# A nanobody against a FeoA-like domain, substitution by substitution

The starting nanobody lays its CDR3 loop along a strand of its target, a ferrous iron transporter FeoA-like domain-containing protein from Bacillota. All structures are models, and the effects on binding are estimates untested by experiment.

Target: MSLSEIQIGQEATVRKIDLNLQTMHRLRALGMLEGTKVKVIQKKKNGTLVINLRGTRFALGKQISQNIEVSV

Starting design: DVQLVESGGGLVQAGGSLRVSCAASGRTDGLVITGWFRQAPGKEREFVAAIVLYDGRTYYADSVKGRFTISRDSAKNTVYLQMNSLKPEDTAVYYCAADEIYLEAHLARPSAYDYWGQGTQVTVSS

This is the structural model for those sequences.
């Protein structure tokens, strides 16, 4: 399932980042790797997702969150 | 894809005002932040202001705080920078930048933005 399908307050584990190389490197530099746990904090009406990753909060546009495969 | 087009630059006297605009087109619904940067001849591109597109929070460089206001018209996919009390040192090319990832600690870094406009010249005469 994609990260965009996770409910607010739910934790998920990153399984695959299926994005272009530049975006993948930026996410990895922020600490998002396969096996990383992320928590969805907010979901905005326009598809923007606010997540917490090991204490760091950041926002992802919907094209990014739709292409991150996760498991719960 | 996302395209950004700046407009509204020009020549203005010191103490004057100018509003520059950044119109976004294409796949804009993935954008989460828009920022303004500027670059004077022989200098590095510097952060001016940013607006978080999903909640409207704004950030300013110390050098422009109190003089510049960033705002958004979401219906037009346009971000504005209102520049008041202009000084000769504000002379620069002003660039609009946007991205699909927002992290507050990185908002002033040009490398945090994937999409850039071509720039608009602002010249402040003394």
């Amino acid at each position: 399932m994609s990260l965009s399908e996770i409910q607010i307050g739910q934790e998920a584990t990153v399984r695959k980042i299926d994005l272009n190389l530049q975006t993948m490197h930026r996410l990895r530099a922020l600490g998002m790797l396969e096996g990383t746990k992320v928590k969805v904090i907010q979901k905005k009406k326009n598809g923007t997702l606010v997540i917490n990753l090991r204490g760091t909060r950041f926002a992802l546009g919907k094209q990014i969150s739709q292409n991150i495969e996760v498991s719960v | 894809d996302v395209q950004l087009v700046e407009s509204g630059g020009g020549l203005v006297q010191a103490g004057g005002s100018l509003r520059v605009s950044c119109a976004a087109s294409g796949r804009t619904d993935g954008l989460v932040i828009t920022g303004w940067f500027r670059q004077a001849p022989g200098k590095e591109r510097e952060f001016v202001a940013a607006i978080v597109l999903y909640d409207g929070r704004t950030y300013y460089a110390d050098s422009v705080k109190g003089r510049f206001t960033i705002s958004r018209d979401s219906a037009k996919n346009t971000v504005y920078l209102q520049m008041n009390s202009l000084k000769p040192e504000d002379t620069a090319v002003y660039y609009c930048a946007a991205d699909e990832i927002y992290l507050e600690a990185h908002l002033a870094r040009p490398s945090a933005y994937d999409y850039w406009g071509q720039g608009t010249q602002v010249t402040v005469s003394s």

Binder Glu100 and Tyr102 pair their backbones with target Gly61 and Ala59, while binder Ile101 nestles among target Arg26, Leu27, Leu60 and Ile64. CDR1 reaches target Lys62 and Gln63, and CDR2 contributes Tyr54. Each trial alters the parent, the best design so far.

## Trial 1: Tyr54Pro/Tyr102Trp/Ser111Thr

Binder Tyr54 covers target Lys44, Thr48, Val50 and Ala59. Binder Tyr102 also meets Ala59, and Ser111 grazes target Arg26. The variant is predicted to bind far worse. It cannot be placed reliably, so contacts offer no explanation, though proline may distort CDR2.

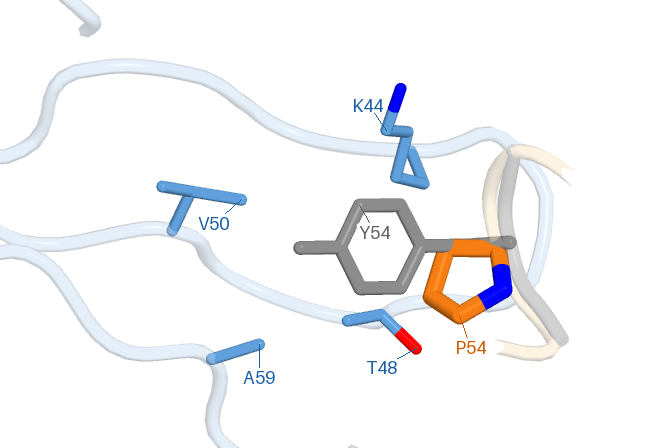
Tyr54Pro (old side chain gray, new orange) beside target Lys44, Thr48, Val50 and Ala59 (blue). Throughout, dashed lines are the polar contacts of just the one model drawn; the text follows the consensus of the predictions, so the two can differ.

## Trial 2: Asp99Ala/Leu103Pro/Asp114Ala

Both aspartates form salt bridges with target Arg26, and binder Leu103 leans on target Phe58. The calculation strongly disfavors the change. Proline adds contact with target Leu30, but both bridges vanish and binder Ile101 loses some packing. Leaving the arginine without an acidic partner is a likely cost.

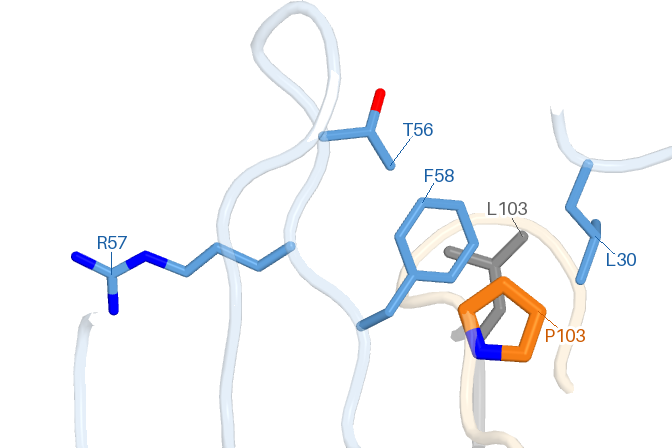
Leu103Pro with target Leu30 and Phe58.

## Trial 3: Leu103Ala/Glu104Pro/Ala112Gly/Asp114Gln

In the binder, Leu103 touches target Phe58, Glu104 has no stable partner, and Asp114 and the Ala112 backbone engage target Arg26. This set is predicted to be beneficial and becomes the parent. Ala103 reaches target Leu30 and Phe58, and Pro104 settles against target Thr56 and Phe58. Broader nonpolar contact and a stiffer loop may outweigh the lost Asp114 salt bridge.

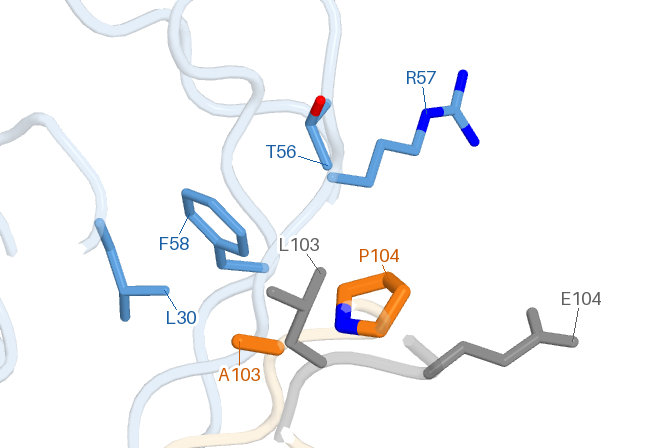
Leu103Ala/Glu104Pro with target Leu30, Thr56 and Phe58.

## Trial 4: Asp29Thr/Tyr54Phe/His106Leu/Tyr113His

Binder Asp29 pairs with target Lys62, and binder His106 touches target Leu30. Tyr54 covers its usual patch, while Tyr113 makes no lasting contact. A weaker binder is expected. Phe54 and Leu106 preserve their contacts, so suspicion falls on the salt bridge that neutral Thr29 cannot make.

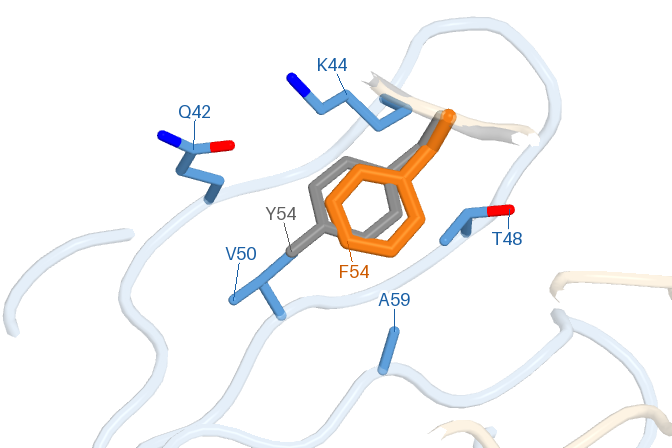
Tyr54Phe with target Lys44, Thr48, Val50 and Ala59.

## Trial 5: Asp29Tyr/Ile101Val/Tyr102Lys

The binder's Asp29 bridges to target Lys62, its Ile101 contacts target Arg26, Leu27 and Leu60, and its Tyr102 rests on target Ala59. The substitutions are predicted to be highly deleterious. The bridge goes, Val101 reaches only target Leu60, and Lys102 keeps just its backbone bond. Valine seems too short to span this hydrophobic site.

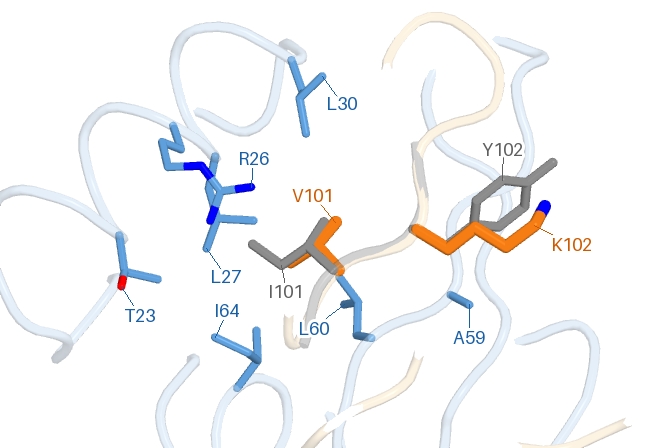
Ile101Val/Tyr102Lys with target Arg26, Leu27, Ala59 and Leu60.

## Trial 6: Tyr102Phe/Ala103Leu/His106Leu/Gly112Ala

The outgoing residues touch target Ala59, Phe58, Leu30 and Arg26, respectively. The predicted effect is neutral, and the parent stays. Phe102 and Pro104 lose side-chain contacts, while binder Ile101 regains target Ile64 and binder Gln114 finds target Gln22. Gains and losses plausibly cancel.

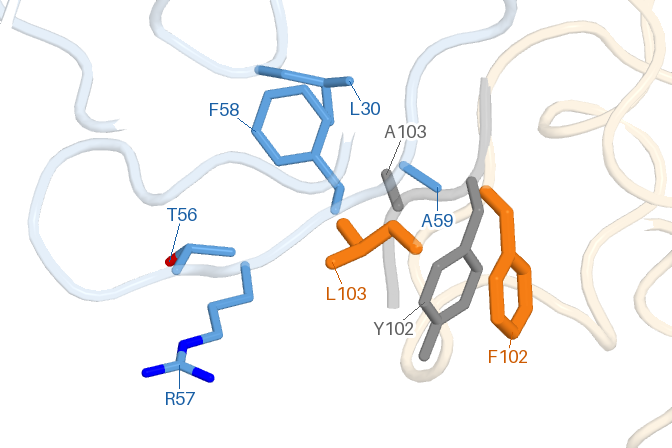
Tyr102Phe/Ala103Leu with target Leu30, Phe58 and Ala59.

## Trial 7: Asp29Tyr/Tyr54Val/Pro104Glu/His106Trp

These positions meet, in order, target Lys62, the patch around Val50, Thr56 with Phe58, and Leu30. Affinity is expected to fall sharply. Tyr29 trades the salt bridge for a hydrogen bond to target Asn46, Val54 falls short of target Val50 and Ala59, and Glu104 finds no regular partner. Uncovering two stretches of strand probably hurts.

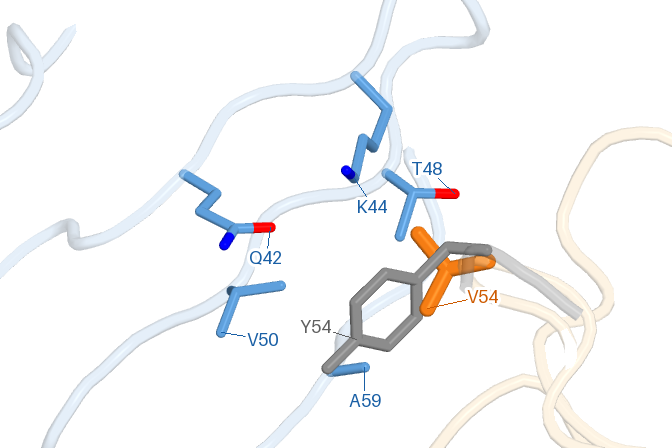
Tyr54Val with target Lys44, Thr48, Val50 and Ala59.

## Trial 8: Pro104Glu/His106Leu/Gly112Ala

Binder Pro104 lies against target Thr56 and Phe58, His106 touches target Leu30, and the Gly112 backbone bonds to target Arg26. The variant is predicted to bind worse. Ala112 keeps that bond, but Glu104 disengages and binder Ala103 leaves target Leu30. The other two substitutions appeared in neutral trial 6, which points toward proline's removal.

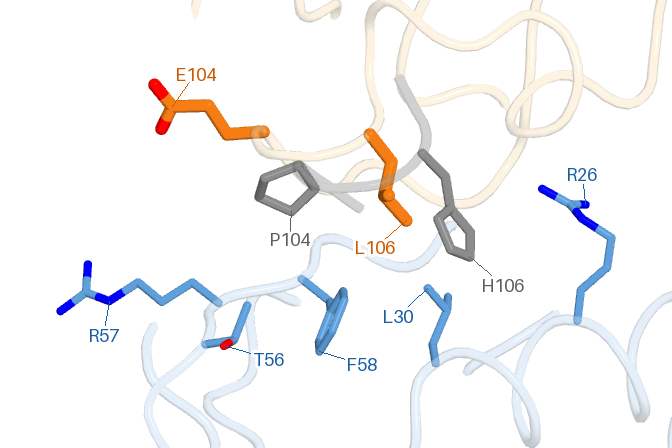
Pro104Glu/His106Leu with target Leu30, Thr56 and Phe58.

## Trial 9: Val32Thr/Tyr102His/His106Tyr/Gln114Phe

Binder Val32 and Tyr102 share target Ala59, with the valine also on target Thr48. His106 meets target Leu30, and Gln114 brushes target Thr23. This combination is heavily disfavored by the calculation. Thr32 loses target Thr48, and His102 retains only its backbone bond. More polar side chains may suit this largely nonpolar surface poorly.

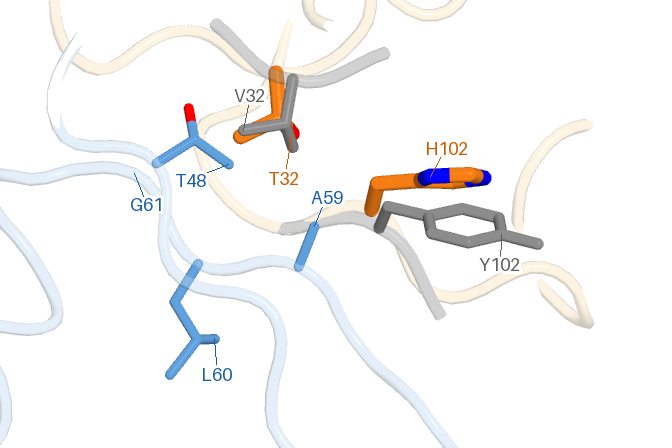
Val32Thr/Tyr102His with target Thr48 and Ala59.

## Trial 10: Glu100Tyr/His106Asp

Binder Glu100 bonds to target Gly61 and touches target Ile64, while His106 sits against target Leu30. The pair is expected to enhance affinity and is carried forward. Tyr100 keeps those contacts and adds target Gln63, and Asp106 forms a salt bridge with target Arg26. Either the ring's wider coverage or the new charge pairing could be responsible.

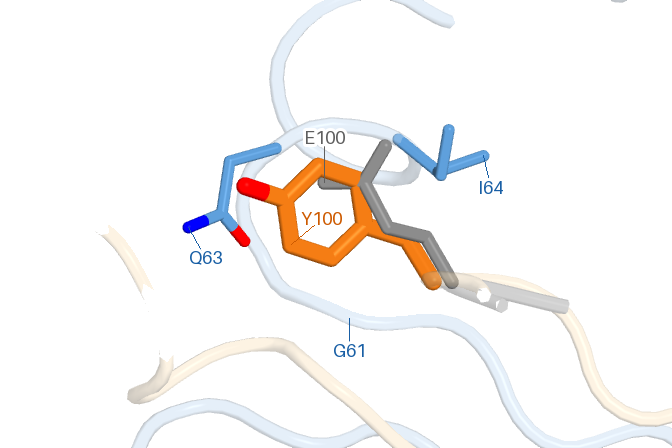
Glu100Tyr with target Gly61, Gln63 and Ile64.

## Trial 11: Val32Leu/Tyr100Met/Tyr102Phe/Pro104Glu

Binder Val32 and Tyr102 contact target Ala59, Tyr100 covers target Gln63 and Ile64, and Pro104 meets target Thr56 and Phe58. The change is predicted to be deleterious. Leu32 gains contacts and Met100 keeps its partners, but packing is lost at binder positions 102 through 104. As in trial 8, removing proline may loosen the loop.

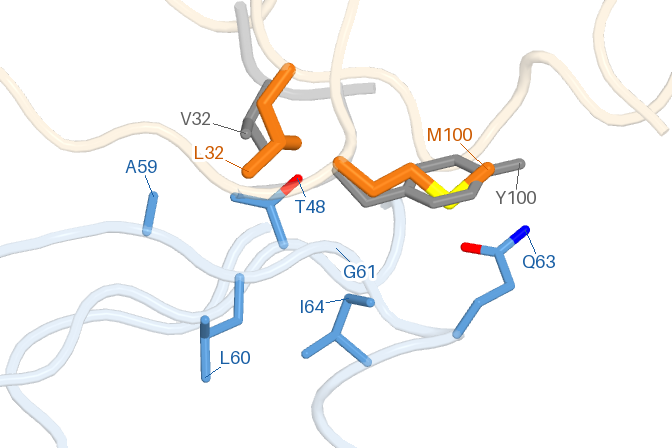
Val32Leu/Tyr100Met with target Thr48, Ala59, Gln63 and Ile64.

## Trial 12: Arg27Phe/Asp29Tyr/Ile101Gly/Ala105Leu

Binder Asp29 bonds to target Asn46, Lys62 and Gln63, and Ile101 fills its hydrophobic site. Binder Arg27 and Ala105 skim target Gln63 and Leu30, respectively. A much weaker binder is expected. No dependable pose emerges to explain why, but glycine at 101 would leave that site empty.

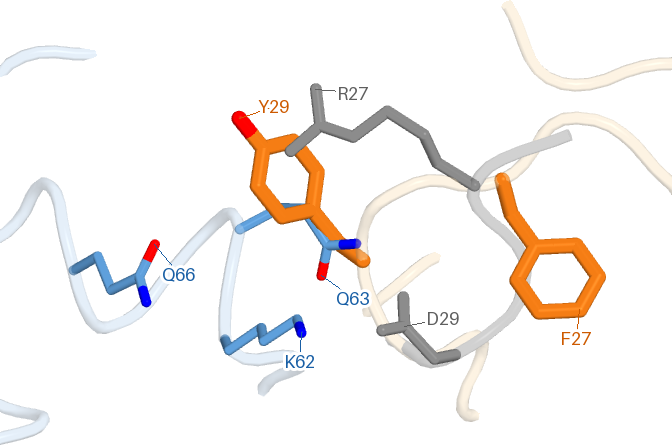
Arg27Phe/Asp29Tyr, laid onto the parent's pose, with target Lys62, Gln63 and Gln66.

## Trial 13: Gly30Asn/Tyr54Trp/Tyr100Asn

Binder Gly30 lightly touches target Gly61 and Gln63, Tyr54 covers target Lys44, Val50 and Ala59, and Tyr100 lies over target Gln63 and Ile64. Binding is predicted to be far worse. Asn30 meets target Gln63 as Asn100 leaves it, and binder Asp29 loses its hydrogen bonds. Trp54 still covers the patch, but its bulk may displace CDR1.

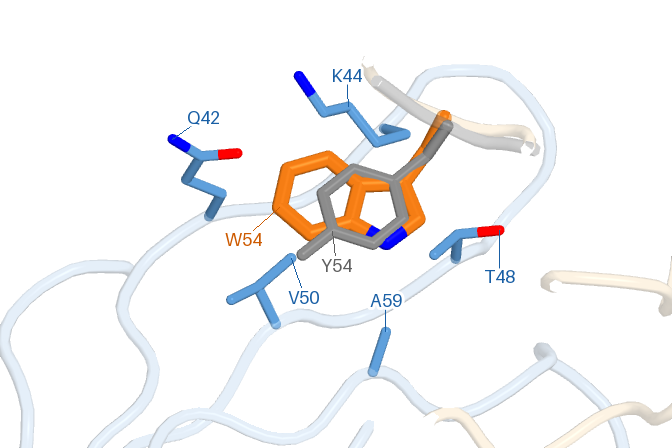
Tyr54Trp with target Lys44, Thr48, Val50 and Ala59.

## Trial 14: Gly30Asp/Leu31Ile/Ala105Thr

All three binder positions are peripheral: Gly30 grazes target Gly61 and Gln63, Leu31 has no persistent contact, and Ala105 brushes target Leu30. The calculation favors this variant, which becomes the parent. Asp30 hydrogen-bonds to the backbone of target Lys62 and Gln63, while binder Asp29 gives up its bonds. Ile31 and Thr105 add no contacts. A carboxylate suits the exposed amides at a helix's start, making Asp30 a plausible contributor, though it is not tried alone.

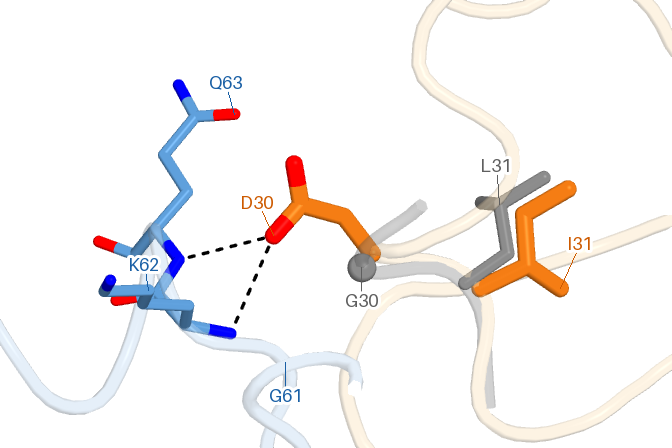
Gly30Asp/Leu31Ile with target Gly61, Lys62 and Gln63.

## Trial 15: Val32Ile/Ala103Gly

Binder Val32 touches target Thr48, Ala59 and Leu60, and binder Ala103 touches target Leu30 and Phe58. The pair is expected to reduce affinity greatly. Ile32 adds target Gly61, but Gly103 makes only glancing contact and binder Asp30 loses its bond to target Gln63. Glycine probably leaves a gap, and isoleucine may nudge CDR1 aside.

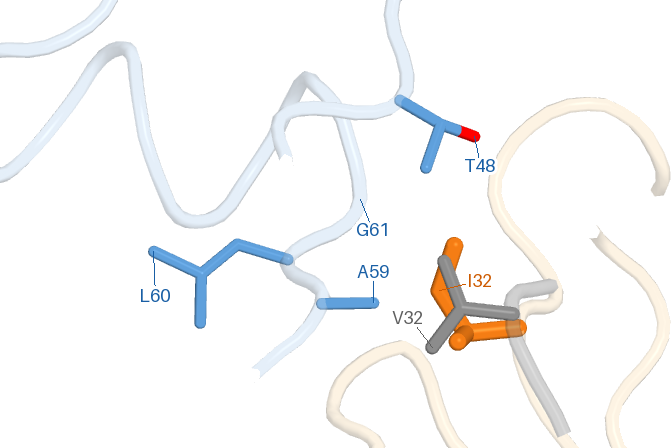
Val32Ile with target Thr48, Ala59, Leu60 and Gly61.

## Trial 16: Asp30Tyr/Tyr54Arg

Binder Asp30 holds the backbone of target Lys62 and Gln63, and Tyr54 lies across target Lys44, Val50 and Ala59. The variant is predicted to bind far worse. Its placement is too uncertain to read contacts, but tyrosine lacks the carboxylate, and arginine could repel target Lys44.

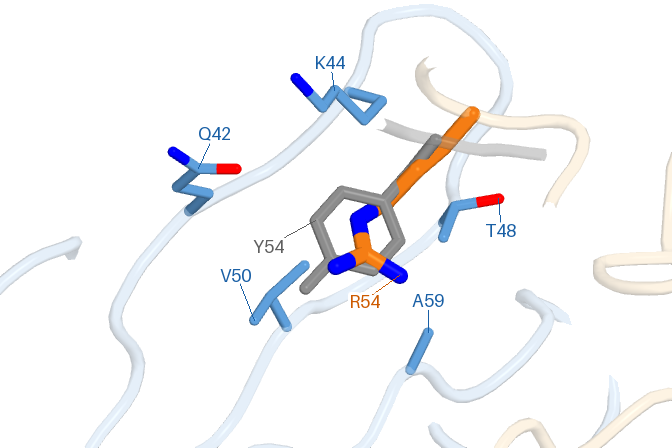
Tyr54Arg with target Lys44, Thr48, Val50 and Ala59.

## The final design

The best design comes from trial 14 and also carries the substitutions of trials 3 and 10. It is predicted to bind far better than the start, with a confidently modeled interface.

Final design: DVQLVESGGGLVQAGGSLRVSCAASGRTDDIVITGWFRQAPGKEREFVAAIVLYDGRTYYADSVKGRFTISRDSAKNTVYLQMNSLKPEDTAVYYCAADYIYAPTDLARPSGYQYWGQGTQVTVSS

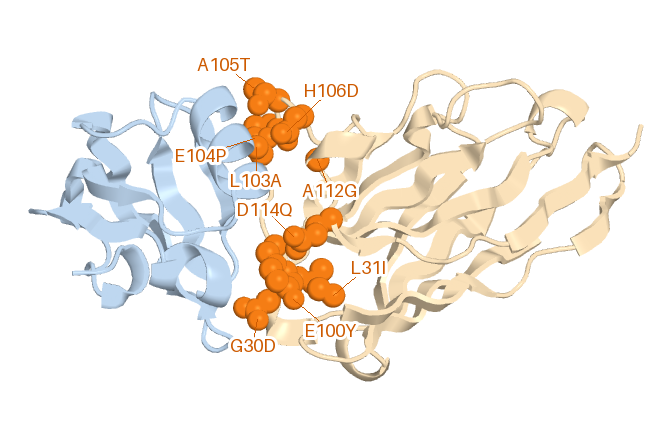
The final complex, with the target pale blue, the binder pale orange and side chains that differ from the start as orange spheres.

## What this target wants

The predictions favor a CDR3 whose backbone at 100 and 102 pairs with target Gly61 and Ala59, with tyrosines at both positions and Ile101 reaching target Leu27 and Leu60. Binder Ala103 and Pro104 cover target Phe58, while binder Val32 and Tyr54 cover the surface around target Ala59. Acidic residues are favored at binder 99 and 106, facing target Arg26, and at 30, facing the helix that begins at target Lys62.

The calculation disfavors variants that shrink Ile101, put glycine at 103, swap Pro104 for glutamate, replace Val32 or Tyr54, or strip the acids facing target Arg26. Because substitutions always come in groups here, each single-position preference remains an inference.